User: The target is an immunity protein from Pseudomonas.

Target sequence: MSVIDEIMHNEKPEEVILFFTKNELGISLPQLDRLYNVAGWAHVGDNMGLLNLVRHMRDAGFVEFSGGGIVRGPNWREPIFMVEGKYTFD

Starting antibody Fv, numbered sequentially along each chain (H: heavy, L: light): VH: QVQLQQSGAELVKPGASVKLSCKASGYDITTYFIYWVKQRPGQGLEWIGEILTLLDIINFNEKFKSKATLTVDKSSSTAYMQLSSLTSEDSAVYYCTRDGGHQYWGQGTLVTVSA VL: DIQMTQSPASLSVSVGETVTITCRASENINDDLAWYQQKQGKSPQLLVYAADILADGVPSRFSGSGSGTQYSLKINSLQSEDFGSYYCQHDFIAPYTFGGGTKLEIK

A model of the two together, with the target as the first chain:
Amino acid sequence: MSVIDEIMHNEKPEEVILFFTKNELGISLPQLDRLYNVAGWAHVGDNMGLLNLVRHMRDAGFVEFSGGGIVRGPNWREPIFMVEGKYTFD
Amino acid sequence: QVQLQQSGAELVKPGASVKLSCKASGYDITTYFIYWVKQRPGQGLEWIGEILTLLDIINFNEKFKSKATLTVDKSSSTAYMQLSSLTSEDSAVYYCTRDGGHQYWGQGTLVTVSA
Amino acid sequence: DIQMTQSPASLSVSVGETVTITCRASENINDDLAWYQQKQGKSPQLLVYAADILADGVPSRFSGSGSGTQYSLKINSLQSEDFGSYYCQHDFIAPYTFGGGTKLEIK
Repeated sequence: MSVIDEIMHNEKPEEVILFFTKNELGISLPQLDRLYNVAGWAHVGDNMGLLNLVRHMRDAGFVEFSGGGIVRGPNWREPIFMVEGKYTFD
Repeated sequence: QVQLQQSGAELVKPGASVKLSCKASGYDITTYFIYWVKQRPGQGLEWIGEILTLLDIINFNEKFKSKATLTVDKSSSTAYMQLSSLTSEDSAVYYCTRDGGHQYWGQGTLVTVSA
Repeated sequence: DIQMTQSPASLSVSVGETVTITCRASENINDDLAWYQQKQGKSPQLLVYAADILADGVPSRFSGSGSGTQYSLKINSLQSEDFGSYYCQHDFIAPYTFGGGTKLEIK
């Protein structure tokens, strides 16, 4: 089980979305969908649940739509589990 | 079972328009991107554009922005691509695809533009 | 637009051989790189996404690798059903351009 799999299963999906947009390049929506499909749609239920969450996070300013994906929005913040140093990355 | 069934081959004249269909079954067509891809005979693949109805997202390759129009009719579960002002450069097979966790492709529609 | 440069354009190889196909992006695509197989007369099919994750049902003899601007598809111990055309595609920022393709032929 990769660190990414652990994060997706252990953390709230809002925090996971913040994590995937930590890189200034963001993530494409198809890639996010694929990651959640492999993770069994942890905490979002299904693809519609994921997209509704993404829309709510865009509306709250945490992310913005860009080129078929999402990037940081003006209200973006570090995921709590990153601030706490919960995971080790190679 | 997810399927994408595309409309049949088209033989059209230069300057005309054609509307290609892609009927989705087995899922809600509004919840995934539908991509359209062009392949000229003996040539590679070109991404045309995408539509995701739930989030009101439509993006195009700039090359095709004035050539192609993308729509979805939820009630018939059908995506459409209209190609306008046809030239011989538009002769190709056109694929629709649903992207995401599992990817599905239509069987392709051959468009032949001939005087 | 991000350009994808794929090589080689064609290969003539025998069953059982190992093949590597490469793809270069004109800029960093953040590992958002897919590989497709297309058999003559058929629709393309996804083999690899996110640079190195195999799609469901794809044999383990296929593997993807790379990061940044350089990516590879490796086919170990080629089977007769592996002959056809292969394409890379980035899905980082629209437009999601394809590489020029590699035709893999029986020697």

Expert: The structures and binding effects described here may be plausible, but all are computed rather than measured.

User: What happens with H:Asp99 to Gly, in CDR-H3?

Expert: Predicted affinity is about the same, so the parent sequence stays. The aspartate lies against target Pro30 and forms a salt bridge with target Arg34, whereas glycine makes no lasting contact. H:Gly101 also loses its backbone hydrogen bond to target Asp33. However, L:Asp32 now pairs with Arg34, which may compensate.

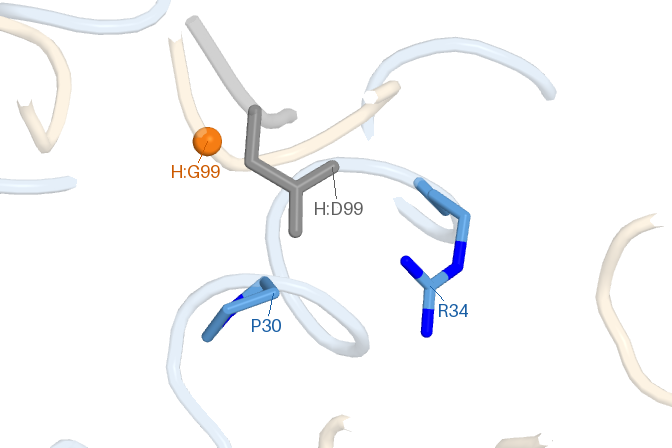
H:Asp99 to Gly near target Pro30 and Arg34, with the old side chain in gray, the new in orange and target residues in blue. These views use one predicted model apiece and draw its polar contacts as dashes; only those that persist from model to model count as bonds in the text.

User: And L:Ala94 to Arg, in CDR-L3?

Expert: This replacement is expected to reduce affinity and is dropped. Alanine's backbone hydrogen-bonds to the backbone of target Gly67. Arginine rests against Gly67 and Gly68 but lacks that bond. A long side chain may be hard to accommodate where the two backbones come so close.

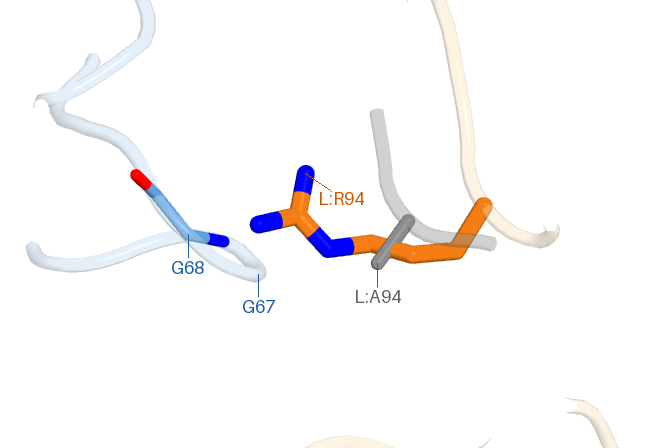
L:Ala94 to Arg beside target Gly67 and Gly68.

User: How does H:Thr31 to Asn fare in CDR-H1?

Expert: It comes out behind in the prediction, and threonine stays. Both residues touch target Met48, and asparagine adds a backbone hydrogen bond to target Asn47, so the contacts do not explain the setback.

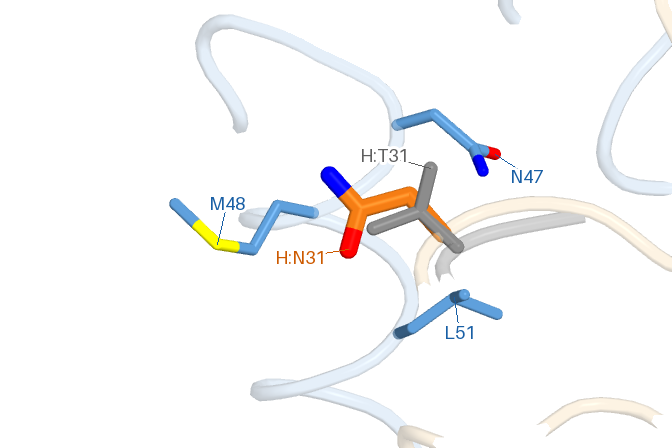
H:Thr31 to Asn with target Asn47, Met48 and Leu51.

User: What about L:Tyr49 to Ser, in the framework?

Expert: The prediction is essentially level, and the parent sequence is retained. Serine touches target Arg34, as tyrosine does, suggesting that the aromatic ring contributes little here.

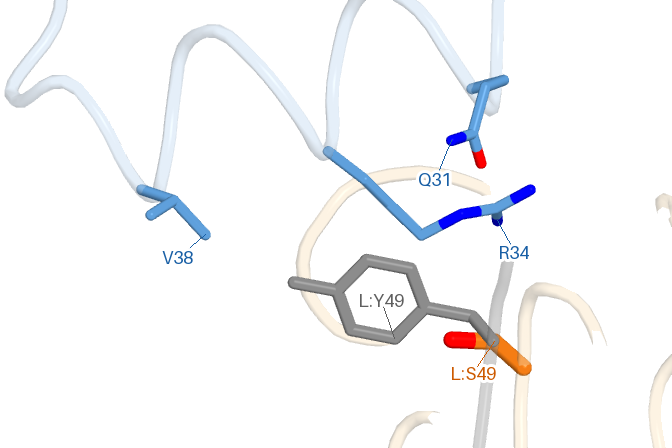
L:Tyr49 to Ser with target Gln31, Arg34 and Val38.

User: What does H:Leu54 to Phe do in CDR-H2?

Expert: It is predicted to bind better and becomes the parent sequence. Leucine touches target Leu51 and makes a backbone hydrogen bond to target Arg55. Phenylalanine spreads across Met48, Leu51, Asn52 and Arg55 on that helix. The broad ring probably buries more of this partly hydrophobic surface, outweighing the loss of H:Leu52's contact with Leu51.

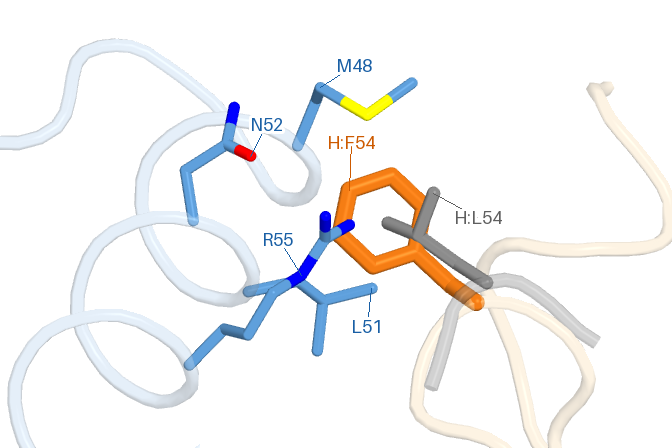
H:Leu54 to Phe with target Met48, Leu51, Asn52 and Arg55.

User: And L:Asp32 to Glu, in CDR-L1?

Expert: This is expected to enhance affinity, so it joins H:Phe54 in the parent sequence. Glutamate keeps aspartate's contact with target Gln31 and adds a hydrogen bond to target Ser28. The extra methylene probably brings the same negative charge within reach of the serine. Elsewhere, L:Ala94 settles against target Gly67.

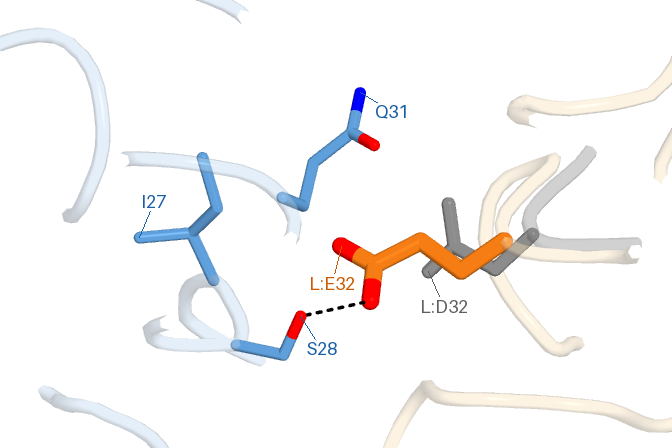
L:Asp32 to Glu near target Ile27, Ser28 and Gln31.

User: What comes of H:Gly101 to Ser, in CDR-H3?

Expert: Predicted binding is much the same, and glycine stays. Serine preserves the backbone hydrogen bond to target Asp33, adds another through its side chain, and touches target Asn37. Meanwhile, a hydrogen bond that H:Thr31 makes to target Asn47 in the parent sequence disappears. The gains and the loss may cancel.

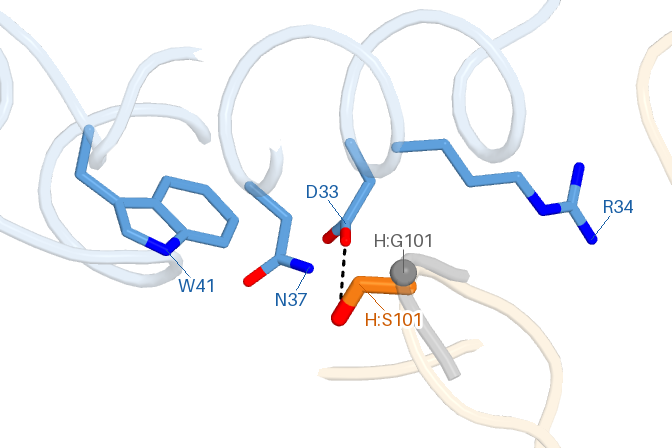
H:Gly101 to Ser with target Asp33, Arg34, Asn37 and Trp41.

User: How about L:Asn30 to Trp, in CDR-L1?

Expert: The replacement is predicted to destabilize the complex and is not kept. Asparagine grazes Asn23 and Gly26 in a target loop, while tryptophan only brushes Leu25. L:Ala94 also loses both its backbone hydrogen bond and its packing with target Gly67. The large ring seems to find little to hold and may shift the light chain.

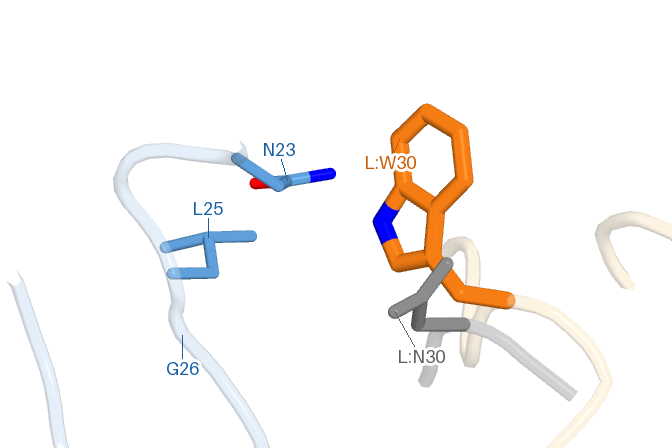
L:Asn30 to Trp near target Asn23, Leu25 and Gly26.

User: What is the effect of H:Tyr35 to Gln, in CDR-H1?

Expert: Predicted affinity hardly moves, so the parent sequence stands. Tyrosine only skims target Pro30, and glutamine has no persistent target contact, while H:Leu52 regains its contact with target Leu51. There is probably little to lose at this position.

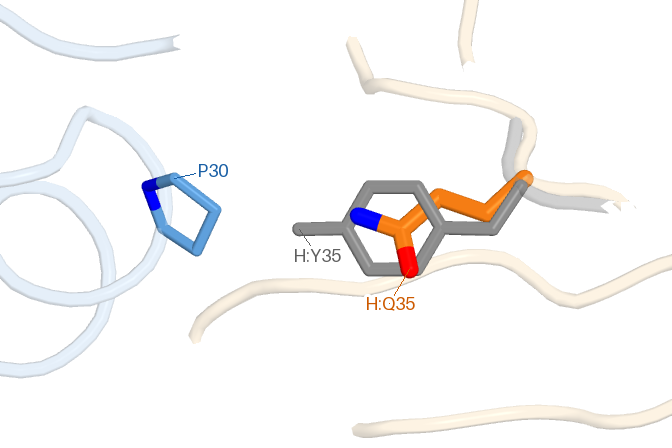
H:Tyr35 to Gln near target Pro30.

User: And L:Ala94 to Ser?

Expert: It comes out about even in the prediction, and alanine remains. Alanine's backbone hydrogen bond and packing with target Gly67 give way to a faint touch. Since serine and arginine both lose that bond, arginine's poorer showing more likely reflects its size or charge.

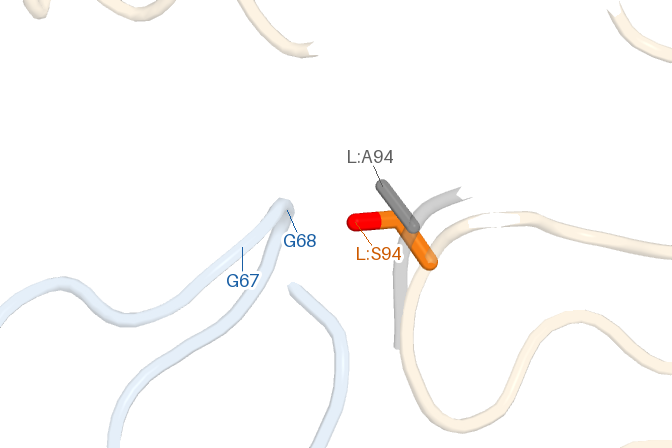
L:Ala94 to Ser beside target Gly67 and Gly68.

User: What happens with H:Ile57 to Tyr, in CDR-H2?

Expert: It is predicted to bind far worse and is discarded. Isoleucine makes a hydrophobic contact with Phe65 on a target strand. Tyrosine instead lies against target Gly68 and hydrogen-bonds to its backbone. H:Phe33 loses its own contact with Gly68, and H:Gly100 its backbone hydrogen bond to target Arg34, although H:Leu52 regains target Leu51. The tyrosine appears to give up a good nonpolar fit and crowd its neighbor.

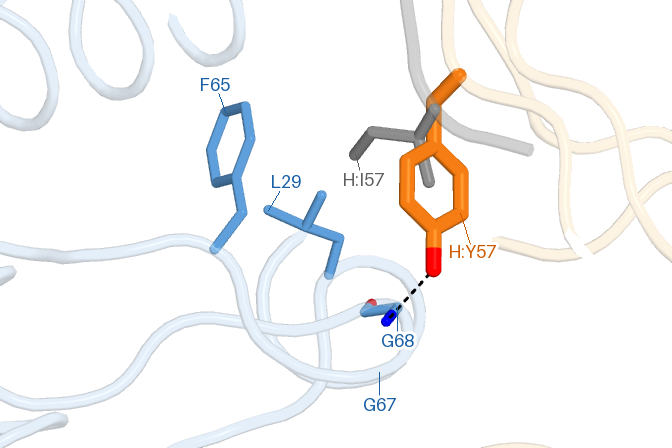
H:Ile57 to Tyr with target Leu29, Phe65, Gly67 and Gly68.

User: How does H:Gly101 to Leu compare?

Expert: No real change in affinity is expected, so glycine stays. Leucine trades the backbone hydrogen bond to target Asp33 for packing against target Arg34 and Asn37, and H:Gly100 loses its bond to Arg34. Together with the serine result, this suggests room for either a polar or a nonpolar side chain, with little reward for either.

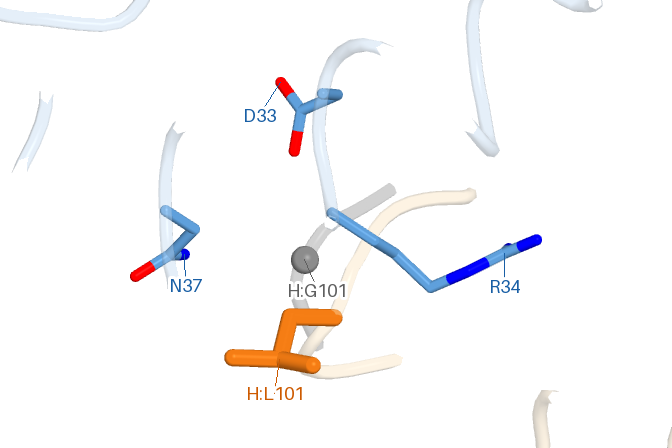
H:Gly101 to Leu with target Asp33, Arg34 and Asn37.

User: And next door, H:Gly100 to Arg?

Expert: This comes out behind in the prediction and is not carried forward. Glycine's backbone hydrogen bond to target Arg34 is exchanged for packing and a salt bridge with target Asp33. L:Glu32 gains a salt bridge to Arg34, and H:Thr31 touches target Met48. However, hydrogen bonds vanish from H:Thr31 to target Asn47, H:Gly101 to Asp33, and L:Ala94 to target Gly67. Fitting the arginine in may disturb more than its charge pair repays.

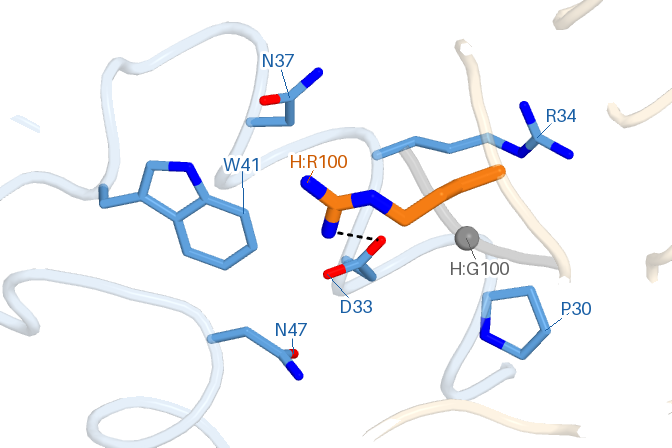
H:Gly100 to Arg among target Pro30, Asp33, Arg34, Asn37, Trp41 and Asn47.

User: What does L:Tyr96 to Arg do in CDR-L3?

Expert: It is predicted to stabilize the complex and enters the parent sequence. Tyrosine hydrogen-bonds to the backbone of target Gly67. Arginine bonds to the backbone of Gly68 instead and lies against target Pro30, while L:Ile93 gains contact with Gly67. Its flexible stem can cover a proline and its guanidinium group suits backbone carbonyls, which may let it engage helix and loop together.

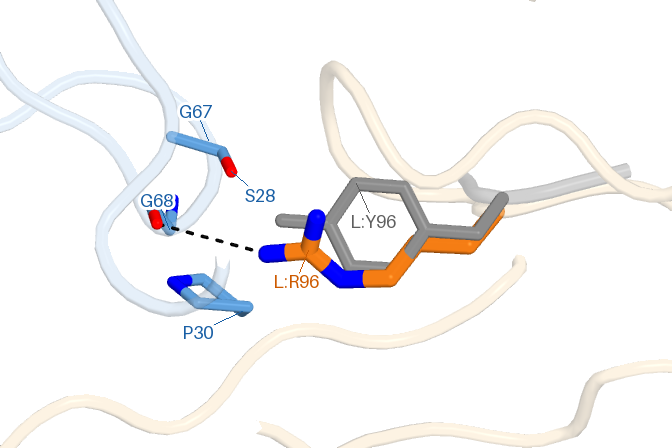
L:Tyr96 to Arg with target Ser28, Pro30, Gly67 and Gly68.

User: What about L:Ala94 to Tyr?

Expert: Affinity is expected to fall sharply, so alanine is kept. Tyrosine still touches target Gly67 but loses the backbone hydrogen bond. L:Ile93 also parts from Gly67, H:Ile57 from target Phe65, and H:Thr31 from target Leu51. With serine tolerated and both arginine and tyrosine disfavored, bulk is the likeliest problem.

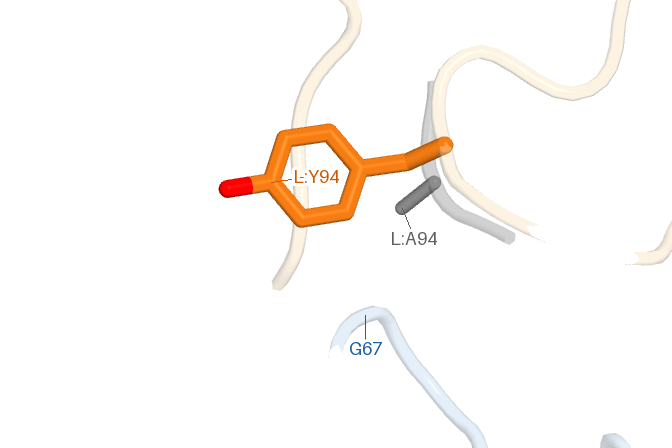
L:Ala94 to Tyr beside target Gly67.

User: And L:Tyr49 to Lys?

Expert: Predicted binding is about unchanged, and tyrosine stays. Lysine makes no stable target contact in place of tyrosine's with target Arg34. H:Asp99 and H:Gly100 lose their bonds to Arg34, as does H:Gly101 to target Asp33. In return, L:Glu32 forms a salt bridge with Arg34 and a hydrogen bond with target Gln31, and L:Asp91 touches target Pro30. The polar network seems able to rearrange at little cost.

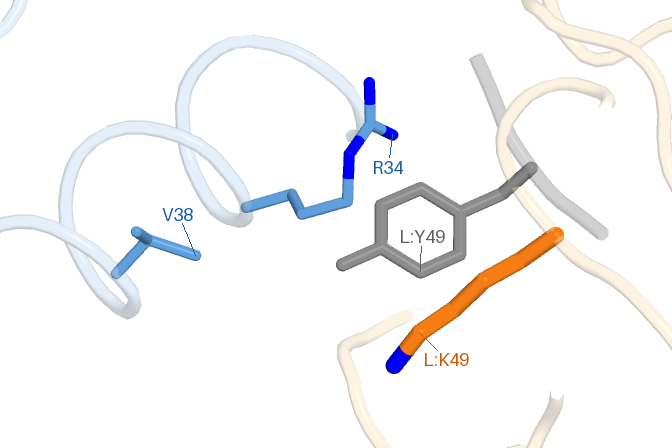
L:Tyr49 to Lys near target Arg34 and Val38.

User: Which design is best overall?

Expert: The one combining H:Leu54 to Phe, L:Asp32 to Glu and L:Tyr96 to Arg. It is predicted to bind far better than the starting antibody, and its interface is modelled with confidence.

Final sequences: VH: QVQLQQSGAELVKPGASVKLSCKASGYDITTYFIYWVKQRPGQGLEWIGEILTFLDIINFNEKFKSKATLTVDKSSSTAYMQLSSLTSEDSAVYYCTRDGGHQYWGQGTLVTVSA VL: DIQMTQSPASLSVSVGETVTITCRASENINDELAWYQQKQGKSPQLLVYAADILADGVPSRFSGSGSGTQYSLKINSLQSEDFGSYYCQHDFIAPRTFGGGTKLEIK

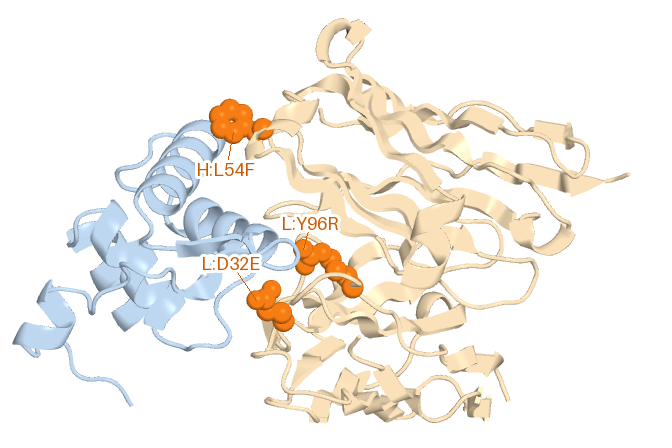
The whole final complex, with the target in pale blue, the binder in pale orange and side chains that differ from the start as orange spheres.

User: What does this target want from a binder?

Expert: The predictions favor hydrophobic coverage of the target's Met48 to Arg55 helix and its Phe65. That means a broad aromatic ring at H:54, with H:Leu55 alongside and a branched aliphatic residue at H:57. Both large predicted losses coincide with H:57 leaving Phe65.

Around target Pro30 and the Gly67 and Gly68 loop, they favor arginine at L:96 and a small residue, alanine or serine, at L:94, with H:Phe33 also resting on Pro30 and Gly68. Target Ser28 appears to suit an acid with glutamate's reach at L:32. Target Arg34 is met by H:Asp99, L:Asp91 and the backbone of H:Gly100, though the acidic partner seems interchangeable, since L:32 can step in for H:99.

H:35, H:101 and L:49 tolerate the replacements tried, with no predicted gain. The predictions argue against bulk at L:94, tyrosine at H:57, tryptophan at L:30, arginine at H:100 and asparagine at H:31. A new hydrogen bond or salt bridge is not enough in itself, and the favored replacements extend their own contacts while leaving most of the surrounding interface in place.